# Mutating a nanobody against an Arm DNA-binding domain-containing protein

The target is an Arm DNA-binding domain-containing protein from Dysgonomonadaceae.

Target sequence, possibly a single domain of the protein: MKSTYRVLFYIRKTRPNKDGLVTIAIRITIDGESIEFNPKLFVNPLIWNPIGRAEGRTKEAKEINDALDKIRSDLKNHYQEIYERDGFVTPEKLRDAYLGLDIQKLPYC

Starting nanobody, numbered sequentially along its chain: QVQLQESGGGLVQAGGSLRLSCAASGSISSTAALTWYRQAPGKQREWVATMYLDILRQYASSVEGRFTLSRDNAKNTVYLQMNSLKPEDTAVYYCNLDQRLRDYWGQGTQVTVSS

Folding the sequences together gives this model.
Amino acid sequence: MKSTYRVLFYIRKTRPNKDGLVTIAIRITIDGESIEFNPKLFVNPLIWNPIGRAEGRTKEAKEINDALDKIRSDLKNHYQEIYERDGFVTPEKLRDAYLGLDIQKLPYC
Amino acid sequence: QVQLQESGGGLVQAGGSLRLSCAASGSISSTAALTWYRQAPGKQREWVATMYLDILRQYASSVEGRFTLSRDNAKNTVYLQMNSLKPEDTAVYYCNLDQRLRDYWGQGTQVTVSS
Repeated sequence: MKSTYRVLFYIRKTRPNKDGLVTIAIRITIDGESIEFNPKLFVNPLIWNPIGRAEGRTKEAKEINDALDKIRSDLKNHYQEIYERDGFVTPEKLRDAYLGLDIQKLPYC
Repeated sequence: QVQLQESGGGLVQAGGSLRLSCAASGSISSTAALTWYRQAPGKQREWVATMYLDILRQYASSVEGRFTLSRDNAKNTVYLQMNSLKPEDTAVYYCNLDQRLRDYWGQGTQVTVSS
């Protein structure tokens, strides 16, 4: 049985800030289990594509997409490290590793 | 727990410059978001600028082109260089650090721009 791993960047059309920008959220889904968190990135909702990218050839769109690509790459690296260590990955373990929350969870020897 | 201390505020004439510092008591995570906000008396707190990783710096339209974010990782400090200051930039400036699912706030530093 093949393990599934997906990362989605999305926006919630909540109240935009003064400049009309909204935050981007991250959803990690592994084997049907999901977790969400907010990386505190802003984007113009008018250029947002629901596939998880900013549209257009502007500097604004490129910078957003570069940040999203970096996040995606870092998450994948953590996924592979956890998988090699534990033989499986949960969304909580992946988020905790990405955010640096798991460094205090090792048992004391 | 991280403590933040803003500094670098003061009184300056319109067209002048100031550099604000936000110094953290511990290391700033590579996944952290550090944001500057400002609040003038009787007004709502306003977003000014956010630094996310070393790859993205976002600015409110009212300050873009005049304000610049930078960081010094060795000092655990983020800077806001404010050029071409205007009287409407007068406010208390706060830094906020979002890392490891926690928000940390400084006490604020006053910036006053006289005409």

However plausible they look, the structures and binding effects described here are computed, not measured.

## 1. What happens when the nanobody's Thr31 is mutated to Glu?

Predicted affinity falls sharply, so the starting design remains the reference, the best design so far. Thr31, in CDR1, rests against the target's Tyr98. The Glu variant cannot be placed reliably on the target; perhaps a longer, charged side chain fits poorly beside that ring.

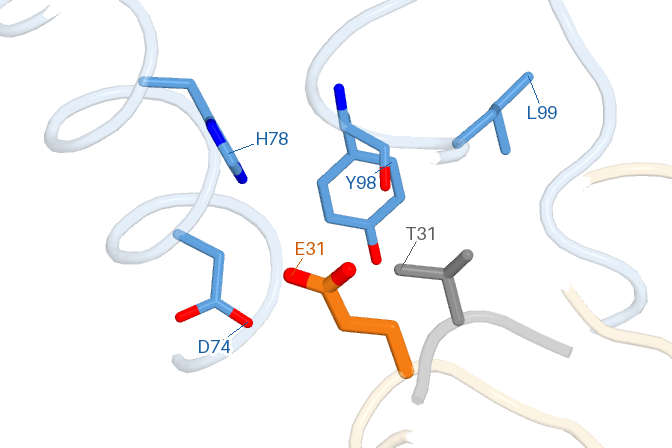
Thr31 to Glu, with the old side chain gray, the new one orange, and target residues including Tyr98 and Leu99 blue. These views use one predicted model apiece and draw its polar contacts as dashes; the text goes by what most predictions agree on, which may be fewer bonds.

## 2. How does Arg100 to Ser fare?

The variant is predicted to bind worse. Arg100, in CDR3, hydrogen-bonds to the backbone of the target's Gly100 and lies against the target's Leu101. Ser is probably too short to do both, although its own contacts are uncertain.

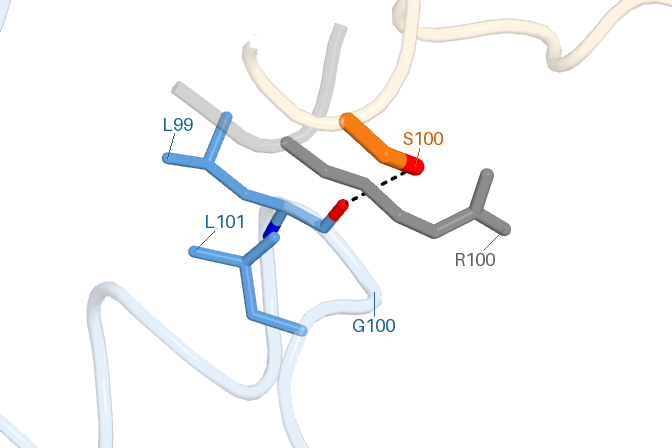
Arg100 to Ser, beside the target's Leu99, Gly100 and Leu101.

## 3. What does mutating the nanobody's Leu101 to Pro do?

By the model, binding becomes far less likely. This CDR3 leucine forms a hydrophobic cluster with the target's Leu99 and Leu101. No dependable pose emerges for Pro, which has less reach and may also distort the loop.

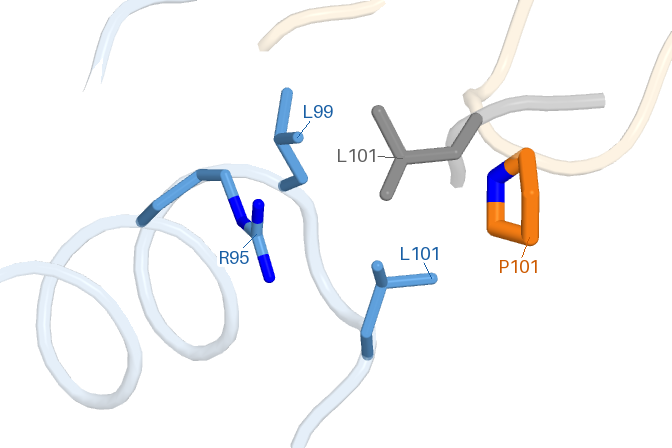
The nanobody's Leu101 to Pro, with the target's Arg95, Leu99 and Leu101.

## 4. What follows from Asp103 to Tyr?

This is expected to be a much weaker binder. Asp103, in CDR3, forms a salt bridge with the target's Lys40. Tyr removes the negative charge and adds bulk, and without a trustworthy pose either could be responsible.

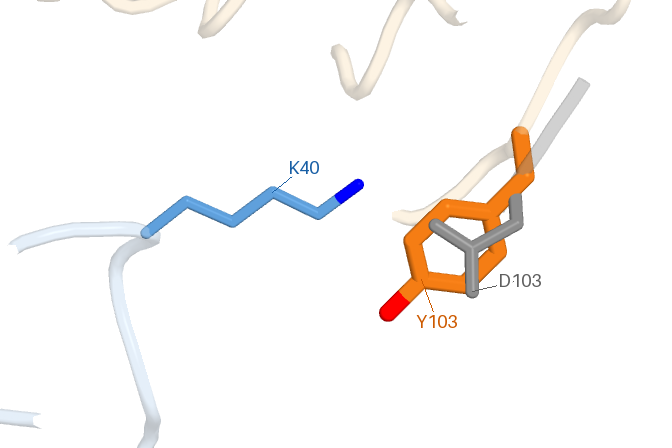
Asp103 to Tyr, with the target's Lys40.

## 5. How does Thr31 to Phe compare with the reference?

It is predicted to bind far worse. Phe could in principle stack on the target's Tyr98, which Thr31 touches, but the model finds no convincing arrangement. There may be room here only for a small residue.

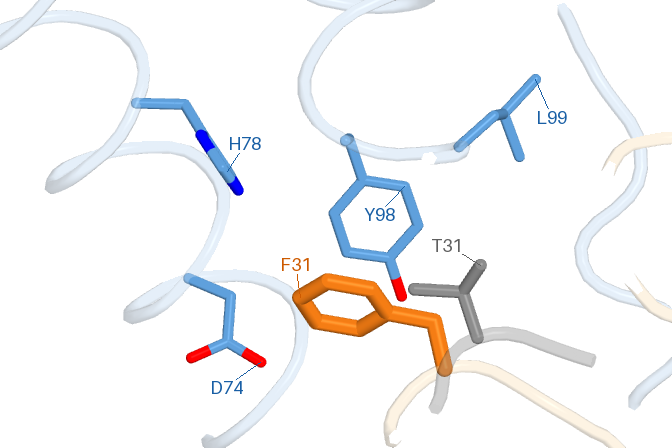
Thr31 to Phe, near the target's Asp74, His78, Tyr98 and Leu99.

## 6. What is the effect of Ile55 to Thr?

Predicted affinity drops steeply. Ile55, in CDR2, lies against Ala67 and Lys70 on a target helix. The variant's placement is unresolved, but the smaller, more polar Thr presumably covers less of that surface.

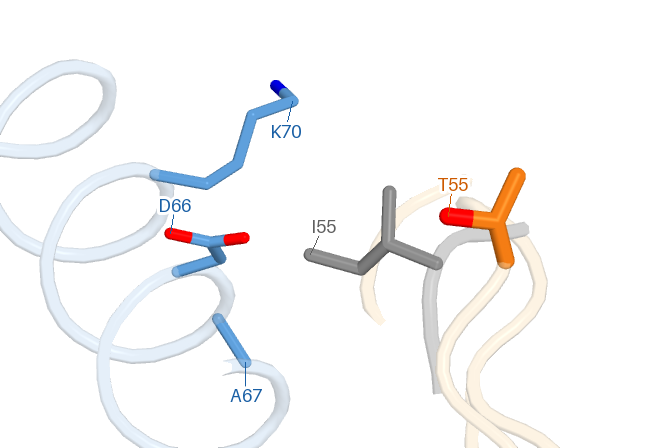
Ile55 to Thr, beside the target's Asp66, Ala67 and Lys70.

## 7. What happens with Tyr52 to Trp?

The nanobody is less likely to bind, by the model. Tyr52, in CDR2, touches the target's Pro39, Leu41 and Ile71 and hydrogen-bonds to its Tyr98. The larger Trp may crowd this site, though no reliable pose confirms it.

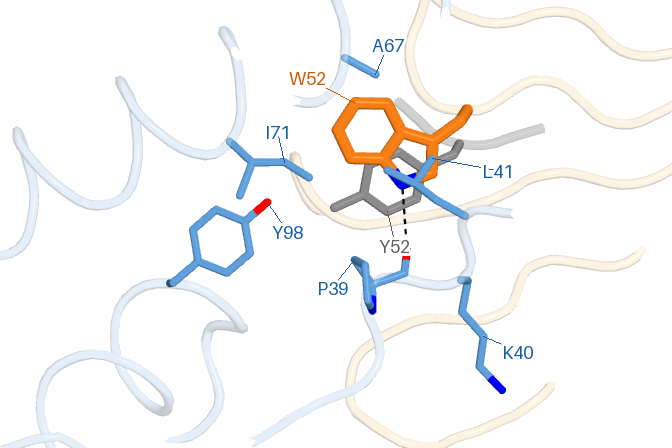
Tyr52 to Trp, among target residues including Pro39, Leu41, Ile71 and Tyr98.

## 8. What if the nanobody's Leu101 is mutated to Asn?

A weaker binder is expected, and its position on the target is uncertain. Asn branches like Leu but is polar, so it is probably a poor partner for the target's Leu99 and Leu101.

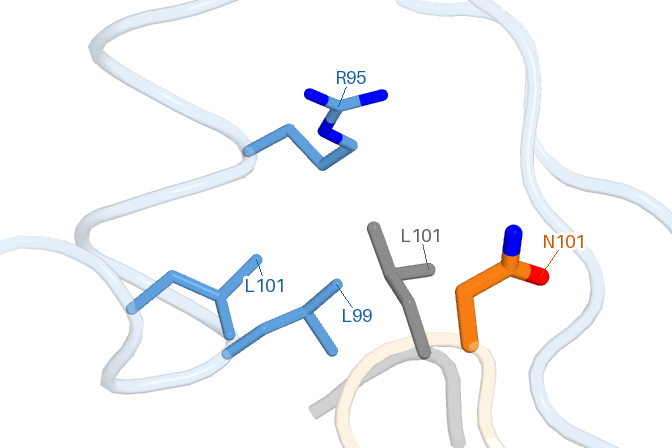
The nanobody's Leu101 to Asn, overlaid on the earlier design's pose, with the target's Arg95, Leu99 and Leu101.

## 9. What does Arg100 to His do?

Predicted affinity falls a long way. His is shorter than Arg and mostly uncharged, so it may miss the hydrogen bond to the target's Gly100 backbone. Its contacts cannot be assigned with confidence.

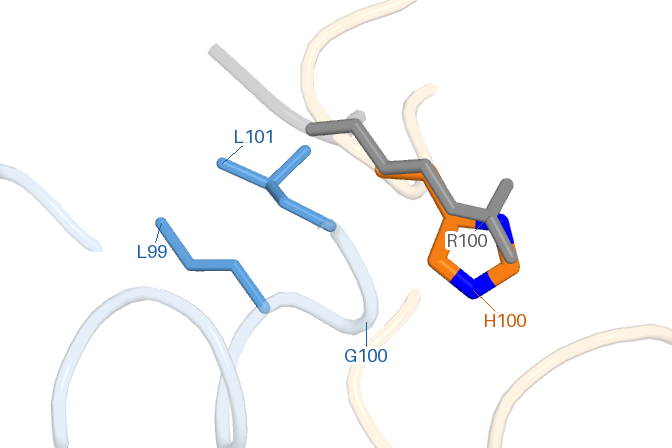
Arg100 to His, with the target's Leu99, Gly100 and Leu101.

## 10. How does Asp103 to Glu fare?

This variant is predicted to bind better and becomes the reference. Glu103 forms a salt bridge with the target's Lys40, just as Asp does. Its extra carbon may let it sit more comfortably, but the contacts alone do not explain the gain.

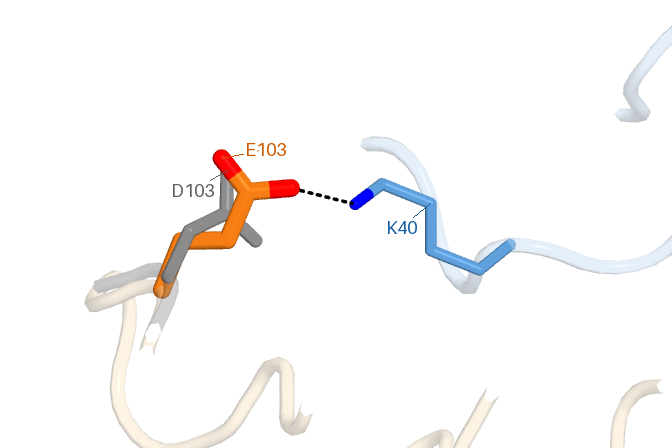
Asp103 to Glu, beside the target's Lys40.

## 11. What comes of Arg100 to Gly?

The model makes binding less likely and offers no firm pose. Gly has no side chain to reach the target's Gly100 or Leu101 as Arg does, and it may also loosen CDR3.

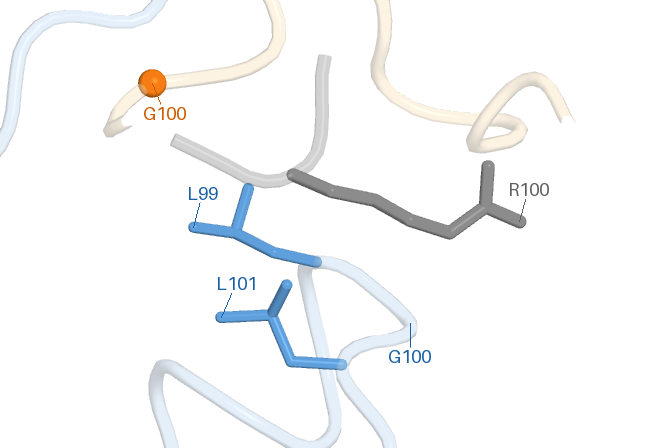
The nanobody's Arg100 to Gly, overlaid on the earlier design's pose, with the target's Leu99, Gly100 and Leu101.

## 12. What is the effect of Tyr52 to Val?

Predicted affinity rises, and Val52 joins Glu103 in the reference. Val keeps the contact with the target's Leu41 and adds one with Lys40, giving up Pro39, Ile71 and the hydrogen bond to Tyr98. The nanobody's Glu103 also loses its salt bridge. A compact hydrophobic side chain may fit well enough here to outweigh these losses.

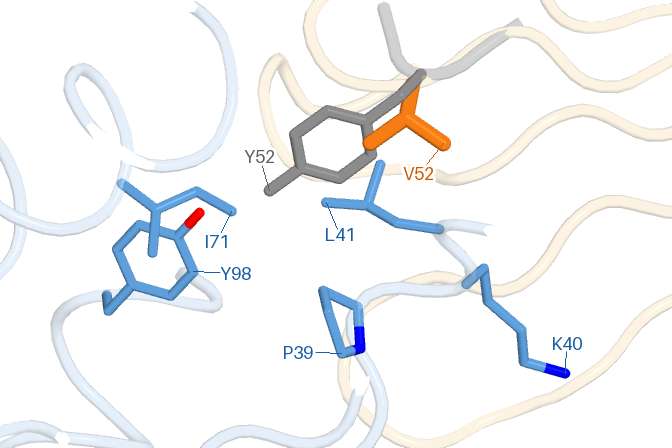
Tyr52 to Val, with the target's Pro39, Lys40, Leu41, Ile71 and Tyr98.

## 13. What happens with Thr31 to Trp?

The result is expected to be a far weaker binder, with no well-defined pose. As with Glu and Phe, the side chain is probably too large for the space Thr occupies against the target's Tyr98.

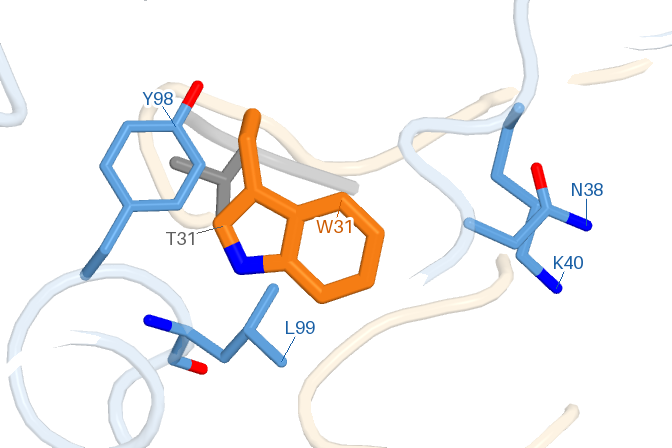
Thr31 to Trp, near the target's Asn38, Lys40, Tyr98 and Leu99.

## 14. How does Thr31 to Ser compare with the reference?

It is predicted to bind worse. Ser still touches the target's Tyr98 and even adds a hydrogen bond to that residue's backbone, so the contacts leave the decline unexplained. Thr's methyl group may improve the fit or steady CDR1.

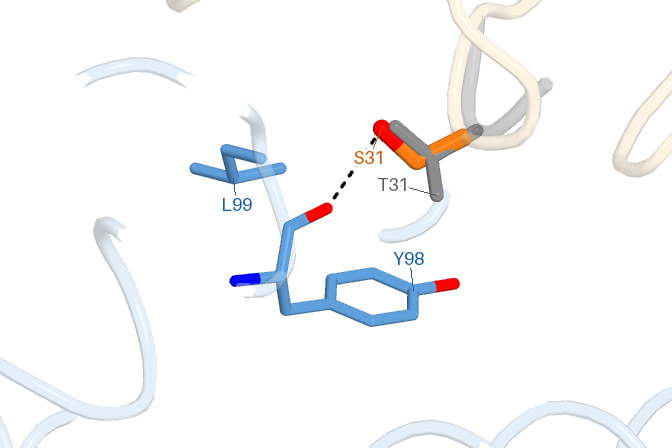
Thr31 to Ser, beside the target's Tyr98 and Leu99.

## 15. What follows from Arg100 to Tyr?

Predicted affinity falls. Like Arg, Tyr lies against the target's Gly100 and Leu101, and it also reaches Leu99 and Gln104. It lacks the hydrogen bond to the target's Gly100 backbone, however, which suggests that broader contact cannot replace that bond or Arg's charge.

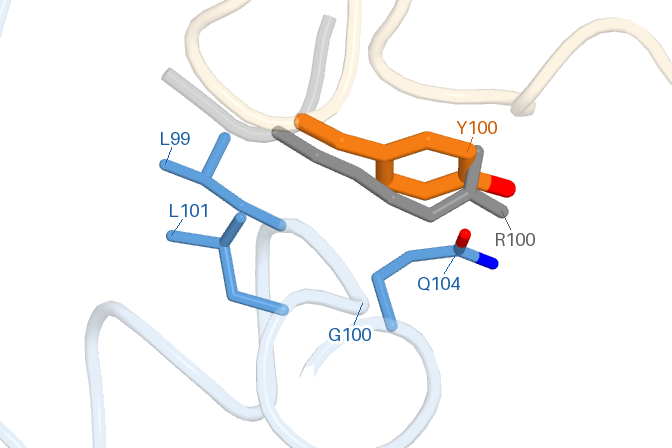
Arg100 to Tyr, with the target's Leu99, Gly100, Leu101 and Gln104.

## 16. What does Ile55 to Tyr do?

The variant is expected to be a much stronger binder, and Tyr55 is carried forward with Val52 and Glu103. In the outgoing reference, Ile55 touches only the target's Lys70. Tyr keeps that contact, extends to the target's Ile71 and Tyr98, and hydrogen-bonds to its Asp74.

The nanobody's Leu53 meanwhile loses touch with the target's Ala67 and Ile71. A ring that covers nonpolar surface while offering a hydroxyl to a carboxylate seems to more than repay that loss.

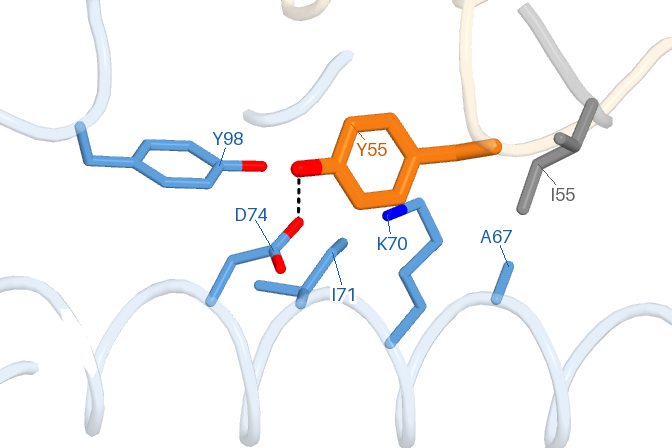
Ile55 to Tyr, with the old binder overlaid on the new pose, among the target's Ala67, Lys70, Ile71, Asp74 and Tyr98.

## 17. What if Val52 is mutated to Leu?

Binding is far less likely, by the model. Leu keeps Val's contact with the target's Leu41 but loses Lys40, and the nanobody's Tyr55 parts from the target's Tyr98. Both Val and Leu are hydrophobic, so shape is the likely cause: Leu branches farther from the backbone and may disturb nearby packing.

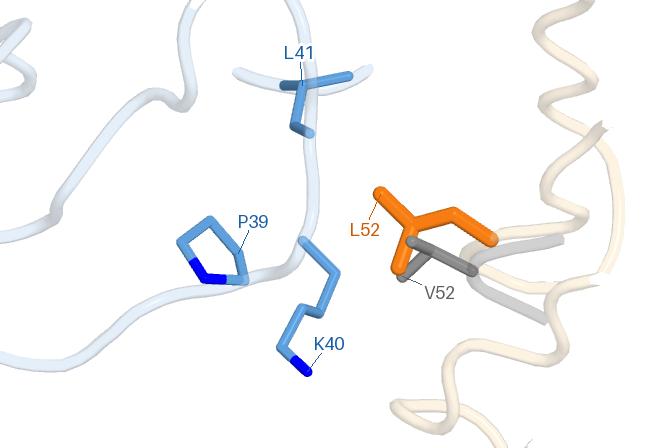
Val52 to Leu, beside the target's Pro39, Lys40 and Leu41.

## 18. How does Arg100 to His fare in the current reference?

It is again predicted to bind far worse. His still touches the target's Gly100 and Leu101 but lacks Arg's backbone hydrogen bond. In CDR2, Tyr55 loses the target's Ile71, Asp74 and Tyr98, while Leu53 returns to the target's Ala67 and Ile71. Arg100 may therefore help hold the whole nanobody in position.

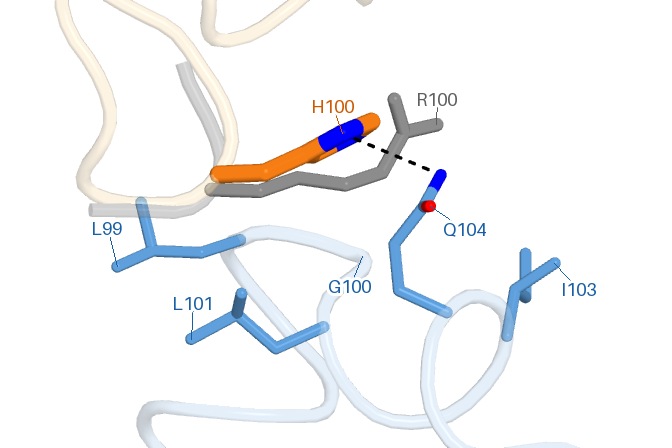
Arg100 to His, with target residues including Gly100, Leu101 and Gln104.

## 19. What comes of Gln58 to Phe?

Predicted affinity falls sharply. Gln58, in CDR2, rests on the target's Phe42 and hydrogen-bonds to its backbone. Phe touches the target's Leu41, Phe42 and Ile64, but its ring cannot make that bond.

Elsewhere, the nanobody's Trp47 leaves the target's Phe42, Tyr55 leaves the target's Lys70 and Ile71, and Leu53 regains the target's Ala67 and Ile71. The missing bond and added bulk probably shift the interface.

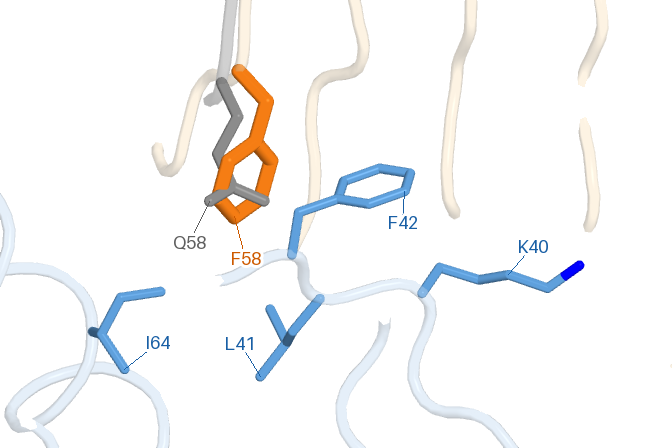
Gln58 to Phe, with the target's Lys40, Leu41, Phe42 and Ile64.

## Which design comes out best?

The design from trial 16 does, combining Tyr52 to Val, Ile55 to Tyr and Asp103 to Glu. It is predicted to bind far better than the starting nanobody, and its interface is modelled with confidence.

Final sequence: QVQLQESGGGLVQAGGSLRLSCAASGSISSTAALTWYRQAPGKQREWVATMVLDYLRQYASSVEGRFTLSRDNAKNTVYLQMNSLKPEDTAVYYCNLDQRLREYWGQGTQVTVSS

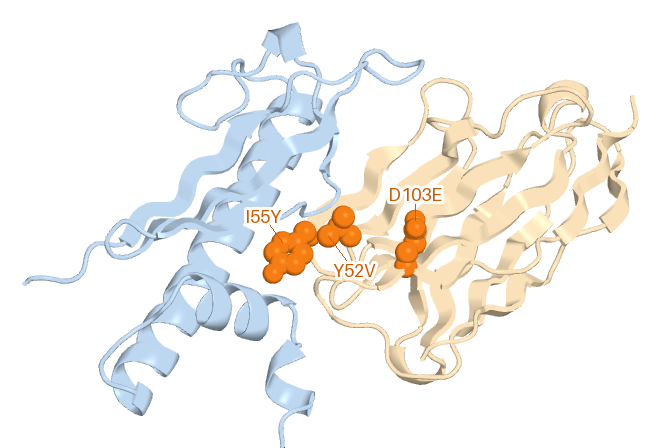
The final complex, with the target pale blue, the nanobody pale orange and the side chains that differ from the start as orange spheres.

## What does this target want from a binder?

In CDR2, the predictions favor Tyr at 55, with its ring against the target's Lys70, Ile71 and Tyr98 and a hydrogen bond to Asp74. Beside it they prefer a compact Val at 52, against the target's Lys40 and Leu41.

They also favor side chains that hydrogen-bond to the target's backbone: the nanobody's Gln58 to Phe42, and its Arg100 to Gly100. A small Thr at 31 suits the target's Tyr98, and a hydrophobic Leu at 101 suits the target's Leu99 and Leu101. Glu is preferred at 103, although its salt bridge is absent from the final model.

Other nanobody residues contribute to the interface but are untested. Ala33 and Asp98 meet the target's Lys40, the latter through a salt bridge. Trp47 lies on the target's Leu21 and Phe42, Leu56 touches its Leu41, Glu63 and Ala67, and Ser61 hydrogen-bonds to its Asp19.

The predictions argue against large side chains or Ser at 31, Trp or Leu at 52, Thr at 55, Pro or Asn at 101, and Tyr at 103. They also disfavor shortening Arg100, or trading the backbone hydrogen bonds made by positions 58 and 100 for aromatic rings, even when the ring touches more of the target.